# Reading mutations in a minibinder against a Cuscuta expansin-like protein

The target, an expansin-like EG45 domain-containing protein from Cuscuta: MAFARCIIFFMSFLFNFCSSHNANATLNGFSPAIATWYGPPDGHGTDTGACGYGNVSLPPYNSMVSAGNQALYKSGKGCGECYKVKCTENPICSRKSIKVYITDECPGACNNEPVWFDMGGRAFGYMGKPGQADAMRNLGRVKIWYKSVSC

The starting binder, 64 residues long: DEVRYIQKFKAKDRYFGIWYYENGDVRVFEYKNFDDMMSSEPKPSRELSKEEAEKALKEGGMIK

Folding the sequences together gives this model.
């Protein structure tokens, strides 16, 4: 239920100002999310992802893949959708976006955040500066910015 | 039973995995070190008790 703005004033009364606050942290069309990674370090997560695409090291995916929580997987309707993702806060982050396909569902704990990308290890490593892929993966969990894009 | 999904996480200087099984079981394991967690073949050192898992999950930001 949306709480309407309350304005109470008059003569000898104090007013209480309340408003519903919608903290939308969109920046250049990017929104915040959590990123982690799964599967082999320089891999593509799994060959048995919930989207049914099999070996996603092959074109068009080329290991640039991610599992998504329910906000991304959408009970399968999100399969194959593309996102630009980047991390910017850690010095290891390249601050350049990369593109990933949603190819799997990240169950359970991934739904404890509004949006969660559990990326293939290669894709996650690519968020780091050149030569920093292993250090990037060792961070394990980073805040990212993401945006829906055409594949 | 077959493993459906492994979600890796770090809490402080310790390394863990949430193992989701096809039969619906969920088990939490600890890895010996970063290299074992980063291995292409998962090699957890031990399974956590329910209480240990809850603590690790909270410290790792996986649950509240």

The target's site combines strand residues (including Trp37, Ala67, Trp116 and Asp118), loop residues (including Tyr38, Pro41, Asp104 to Gly108, and Arg141) and helical residues (including Ala109, Cys110, Asn112 and Asn138). The structures are computed, and every verdict on binding comes from those modelled interfaces rather than from measurement.

Each mutant changes one binder residue in the incumbent, the best design up to that point.

## Valine in place of Ile18

What does shortening this side chain on the binder's second strand do?

Predicted affinity falls sharply. Ile18 only grazes the target's Ala109, yet the valine mutant has no reliable docked position. So faint a contact does not explain the loss; isoleucine may support the binder's own packing.

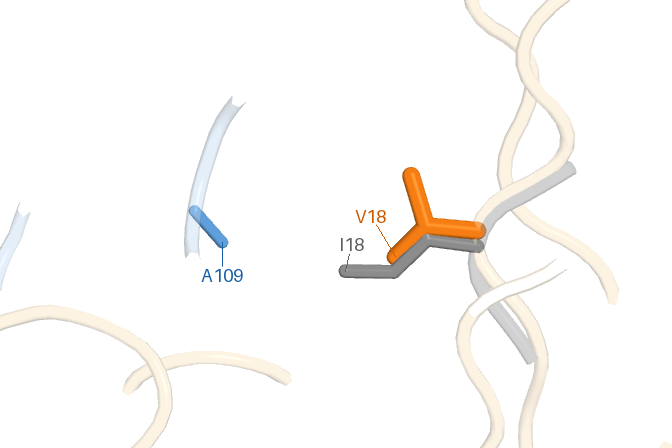
Valine (orange) in place of Ile18 (gray), with the target's Ala109 (blue). Each close-up shows one of several predicted models, with close polar atoms joined by dashes; only those that persist from model to model count as bonds in the text.

## Histidine in place of Tyr20

How does a smaller ring fare on the second strand?

It is predicted to be very harmful. Tyr20 lies against the target's Pro107 and Gly108 and hydrogen-bonds to the Ala109 backbone. With histidine, the complex becomes uncertain, perhaps because its ring cannot both cover that surface and reach the backbone.

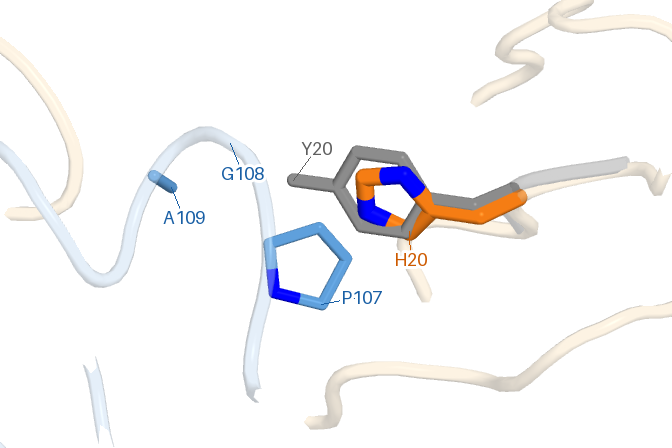
Histidine in place of Tyr20, overlaid on the earlier design's pose, with the target's Pro107, Gly108 and Ala109.

## Methionine in place of Phe34

What happens when a ring on the binder's helix becomes a flexible chain?

The mutation is expected to enhance affinity greatly, and this mutant becomes the incumbent. Both residues rest against the target's Asn138, so no new partner accounts for the gain. Methionine may fit where the rigid ring is awkward.

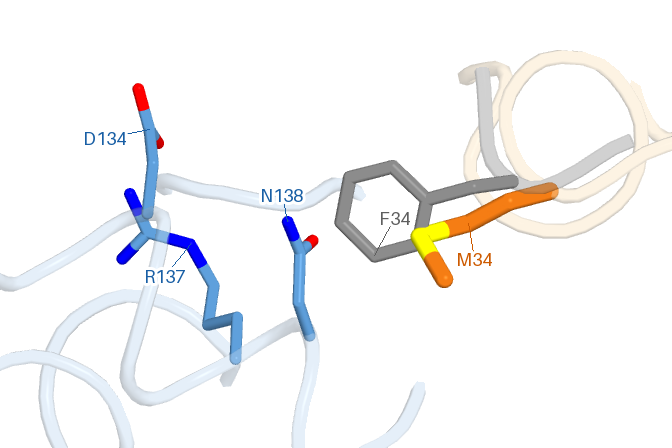
Methionine in place of Phe34, with the target's Asp134, Arg137 and Asn138.

## Asparagine in place of Tyr5

What follows from putting a small amide on the binder's first strand?

Predicted affinity drops steeply. Tyr5 nestles among the target's Tyr38, Ala67, Cys106 and Pro107 and hydrogen-bonds to Asp118. The mutant cannot be placed with confidence, and asparagine is probably too short and polar to fill that space.

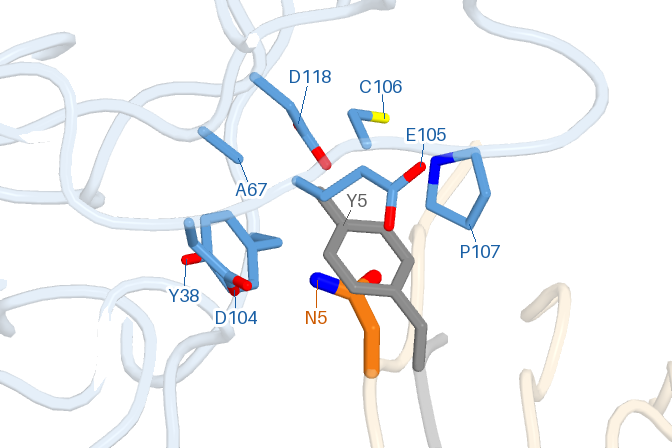
Asparagine in place of Tyr5, with target residues including Tyr38, Ala67, Cys106, Pro107 and Asp118.

## Leucine in place of Met34

How does a branched chain compare at this helix position?

It is predicted to be harmless but no improvement, so Met34 stays. Leucine loses the steady contact with the target's Asn138 at no evident cost. The earlier gain therefore seems to owe more to removing phenylalanine than to touching Asn138.

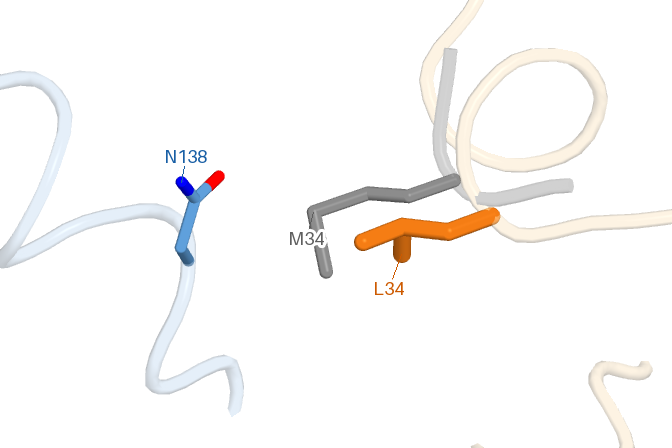
Leucine in place of Met34, with the target's Asn138.

## Tyrosine in place of Lys8

What does an aromatic ring do at this first-strand position?

It is expected to reduce affinity severely. Lys8 hydrogen-bonds to the backbone of the target's Gly39, whereas the mutant finds no dependable pose. A stiff, bulky ring may be unable to follow lysine's path to the backbone.

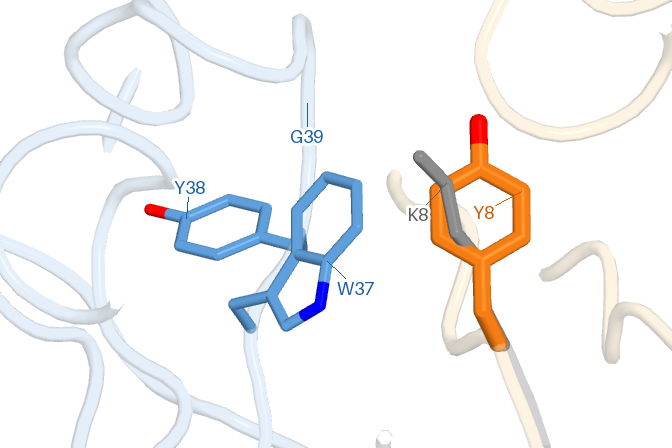
Tyrosine in place of Lys8, with the target's Trp37, Tyr38 and Gly39.

## Leucine in place of Gln7

How does trading an amide for a hydrocarbon on the first strand turn out?

Predicted affinity rises, and Leu7 joins Met34 in the incumbent. Gln7 merely brushes the target's Thr36, Cys106, Pro107, Ala109, Cys110, Trp116 and Asp118. Leucine settles against Cys106, Ala109 and Cys110, a nonpolar patch that plausibly prefers it to an amide needing hydrogen bonds.

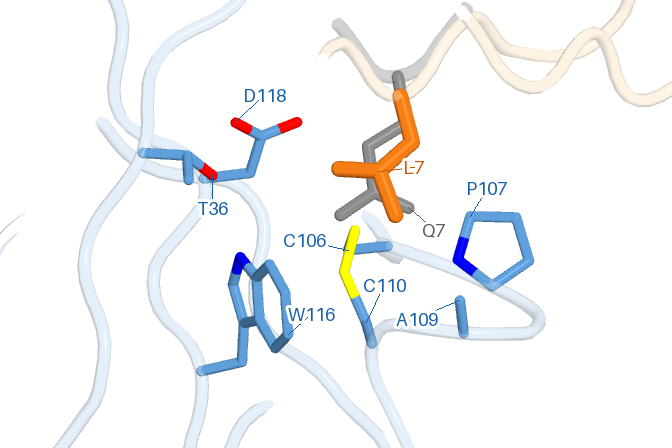
Leucine in place of Gln7, with target residues including Cys106, Ala109 and Cys110.

## Tyrosine in place of Leu7

What comes of a larger side chain here?

The mutation is predicted to be highly harmful. Leucine's fit against the target's Cys106, Ala109 and Cys110 gives way to an uncertain complex. The patch probably lacks room for a ring and its hydroxyl.

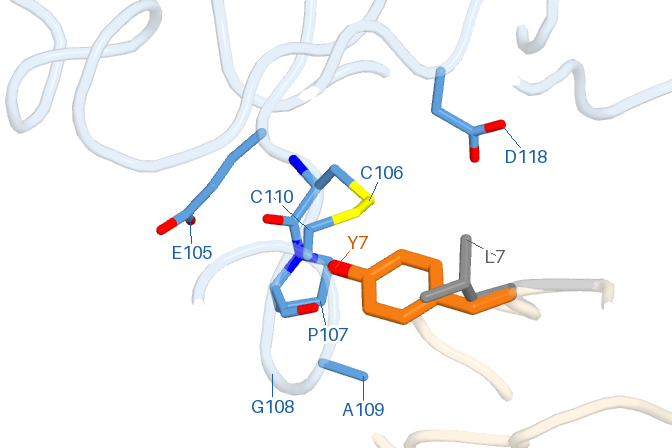
Tyrosine in place of Leu7, overlaid on the earlier design's pose, with target residues including Cys106, Ala109 and Cys110.

## Aspartate in place of Tyr20

How does a short acid behave on the second strand?

Predicted affinity plunges, and no convincing pose remains. Aspartate offers little surface to replace the ring on the target's Pro107 and Gly108. Its charge may also sit poorly near the Ala109 backbone, where tyrosine hydrogen-bonds.

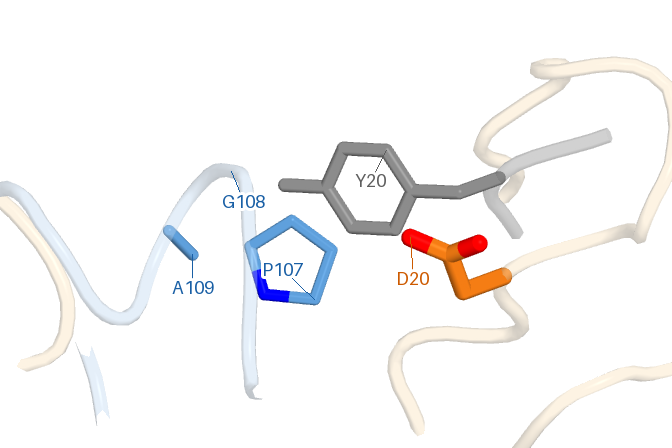
Aspartate in place of Tyr20, with the target's Pro107, Gly108 and Ala109.

## Isoleucine in place of Arg4

What is the effect of removing this positive charge from the first strand?

It is expected to reduce affinity. Arg4, paired with the target's Asp104 in the starting design, now forms a salt bridge with Glu105 and leans on Pro107. Isoleucine keeps no lasting contact. The binder's Met38 gains contact with the target's Pro41, apparently too little to compensate.

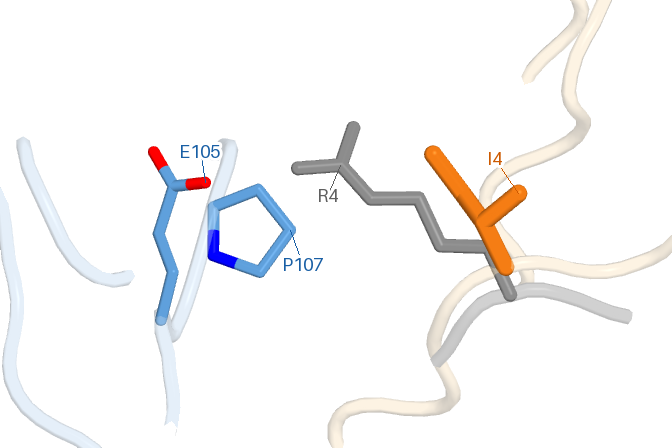
Isoleucine in place of Arg4, with the target's Glu105 and Pro107.

## Glutamine in place of Tyr20

What about a neutral polar chain at position 20?

A large fall in affinity is predicted, with no trustworthy docking. Glutamine can donate hydrogen bonds, but lacks the flat face that tyrosine lays on the target's Pro107 and Gly108. Hydrogen-bonding ability alone seems insufficient.

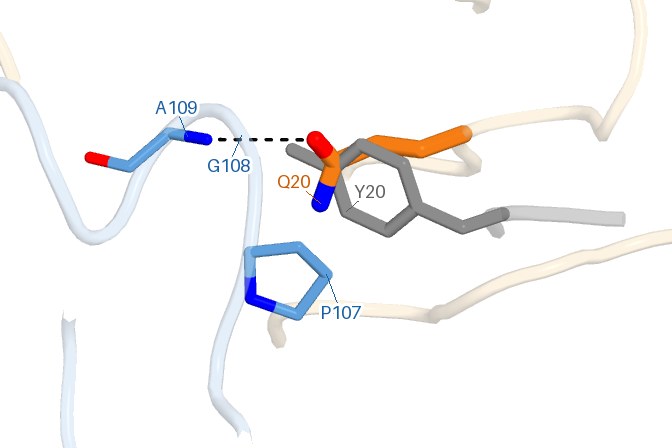
Glutamine in place of Tyr20, with the target's Pro107, Gly108 and Ala109.

## Leucine in place of Tyr20

And how does a purely nonpolar chain do there?

Leucine is also predicted to be very harmful, leaving the pose unresolved. It has neither a ring for the target's Pro107 and Gly108 nor a polar group for the Ala109 backbone. Together, these substitutions suggest that the position needs tyrosine's combination of shape, reach and hydrogen bonding.

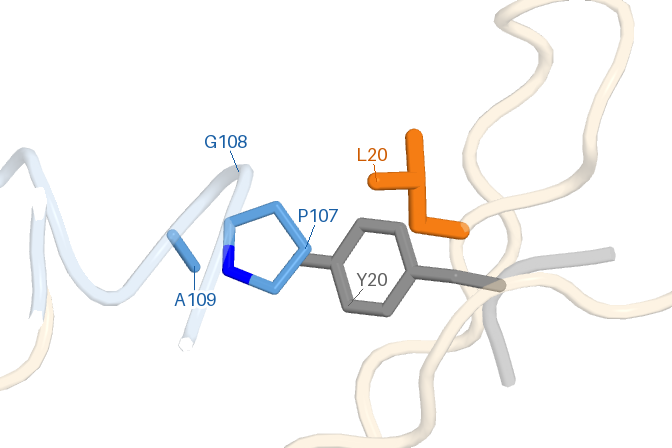
Leucine in place of Tyr20, with the target's Pro107, Gly108 and Ala109.

## Arginine in place of Tyr5

What does a long, positive side chain do at position 5?

Predicted affinity falls a long way, and the model cannot settle on a complex. Arginine could in principle pair with the target's Asp118, tyrosine's hydrogen-bond partner. It is probably a poor substitute, however, for a ring enclosed by the target's Tyr38, Ala67, Cys106 and Pro107.

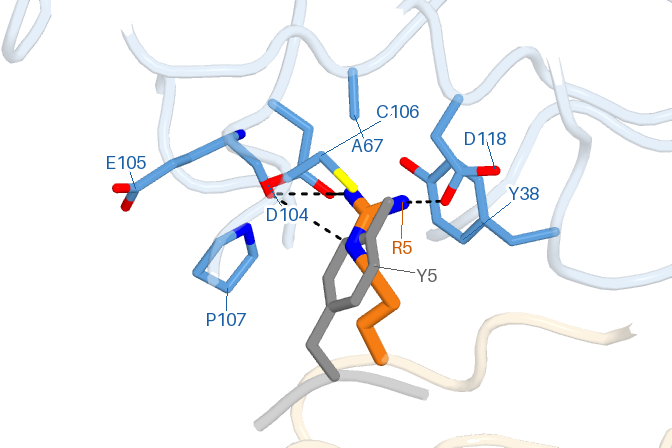
Arginine in place of Tyr5, with target residues including Tyr38, Ala67, Cys106, Pro107 and Asp118.

## Leucine in place of Lys10

How does a nonpolar residue fare further along the first strand?

Predicted affinity is essentially unchanged, so the incumbent stands. Lys10 hydrogen-bonds to the backbone of the target's Asn138, while leucine only skims Asn138, Leu139 and Gly140. That bond may add little, perhaps because water competes for it.

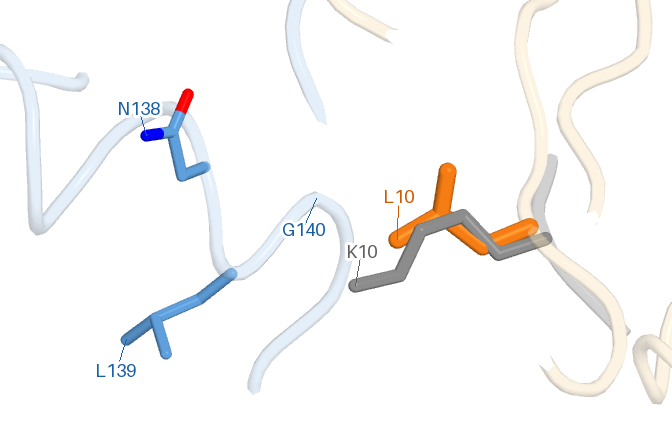
Leucine in place of Lys10, with the target's Asn138, Leu139 and Gly140.

## Isoleucine in place of Lys10

What changes with a beta-branched residue, a type common in strands?

The mutation is predicted to be harmless, without earning a place in the incumbent. The hydrogen bond to the target's Asn138 gives way to glancing contact with Leu139 and Gly140. The position appears to demand little of its side chain.

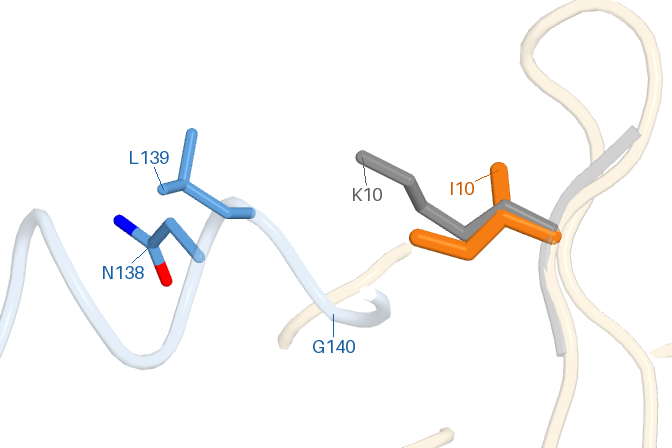
Isoleucine in place of Lys10, with the target's Asn138, Leu139 and Gly140.

## Isoleucine in place of Met38

What does a shorter, branched chain do at this point on the helix?

It is predicted to be helpful, and Ile38 is carried forward. Met38 touches the target's Trp37 and Asn138; isoleucine keeps Trp37 and trades Asn138 for Pro41, plausibly a better nonpolar partner. The binder's Lys8 also gains a hydrogen bond to the target's Trp37 backbone, which may contribute.

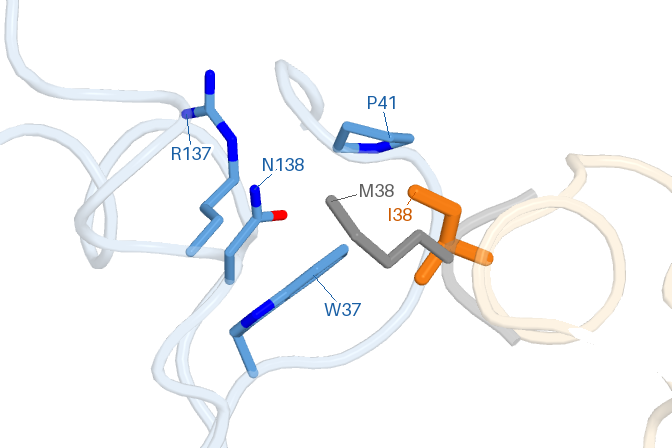
Isoleucine in place of Met38, with the target's Trp37, Pro41, Arg137 and Asn138.

## Arginine in place of Lys10

How does a different positive group compare at position 10?

Affinity is expected to stay about level, and Lys10 is retained. Lysine now hydrogen-bonds to the backbones of the target's Asn138 and Leu139, whereas arginine just brushes Asn138. Once again, the bonds seem dispensable.

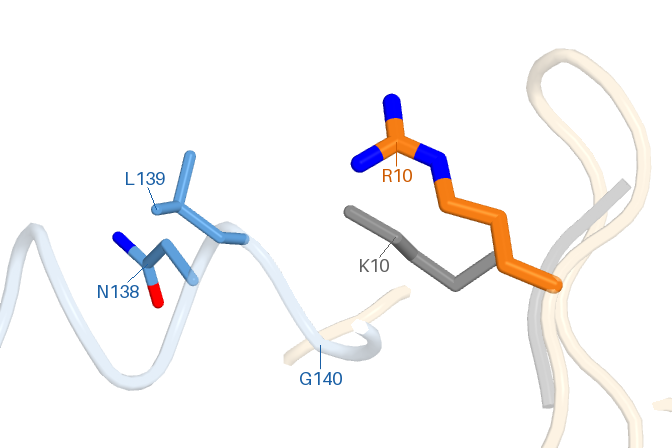
Arginine in place of Lys10, with the target's Asn138, Leu139 and Gly140.

## Lysine in place of Tyr5

What results from a slender, charged chain at position 5?

It is expected to reduce affinity drastically, and no credible pose emerges. Like asparagine and arginine, lysine probably cannot reproduce the ring's fit among the target's Tyr38, Ala67, Cys106 and Pro107, even with Asp118 available as a partner.

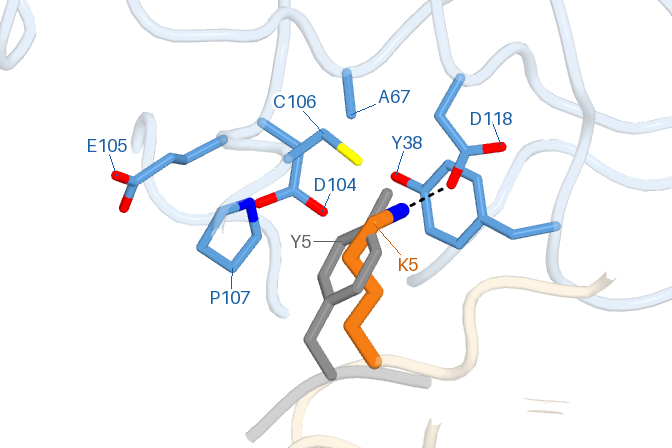
Lysine in place of Tyr5, with target residues including Tyr38, Ala67, Cys106, Pro107 and Asp118.

## The resulting design

The best design overall has leucine in place of Gln7, methionine in place of Phe34 and isoleucine in place of Met38. Its modelled interface is confident, and its predicted affinity is far above the starting design's.

Its sequence: DEVRYILKFKAKDRYFGIWYYENGDVRVFEYKNMDDMISSEPKPSRELSKEEAEKALKEGGMIK

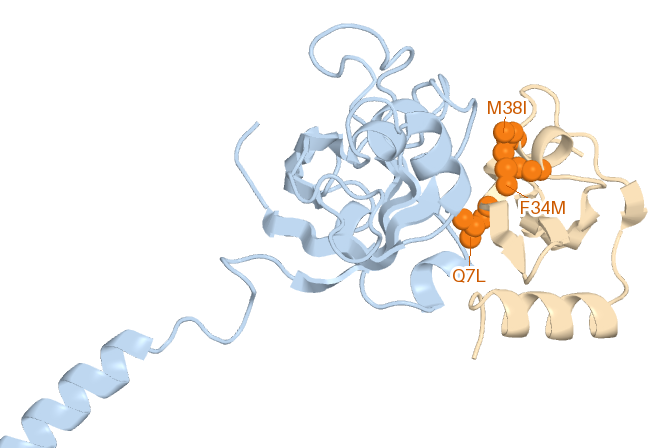
The final complex, with the target pale blue, the binder pale orange and side chains that differ from the start as orange spheres.

## What this target wants

The predictions favor tyrosines on either side of the target's Pro107: binder Tyr5 reaching to Asp118, and Tyr20 reaching to the Ala109 backbone. They also favor medium-sized nonpolar residues, with Leu7 against the target's Cys106, Ala109 and Cys110, Ile38 against Trp37 and Pro41, and methionine or leucine at binder position 34.

Arg4 near the target's acidic loop, Lys8 near its Trp37 backbone and Ile18 are each preferred to the one alternative tried, while position 10 is tolerant. The binder's Gly61 bonds to the target's Arg141, and its Met62 meets Ala109, Asn112 and Trp116, but neither position is tested.

The predictions disfavor replacing either tyrosine with the polar, charged or aliphatic residues tried, shortening Ile18, removing the charge at position 4, and placing a bulky ring at position 7, 8 or 34.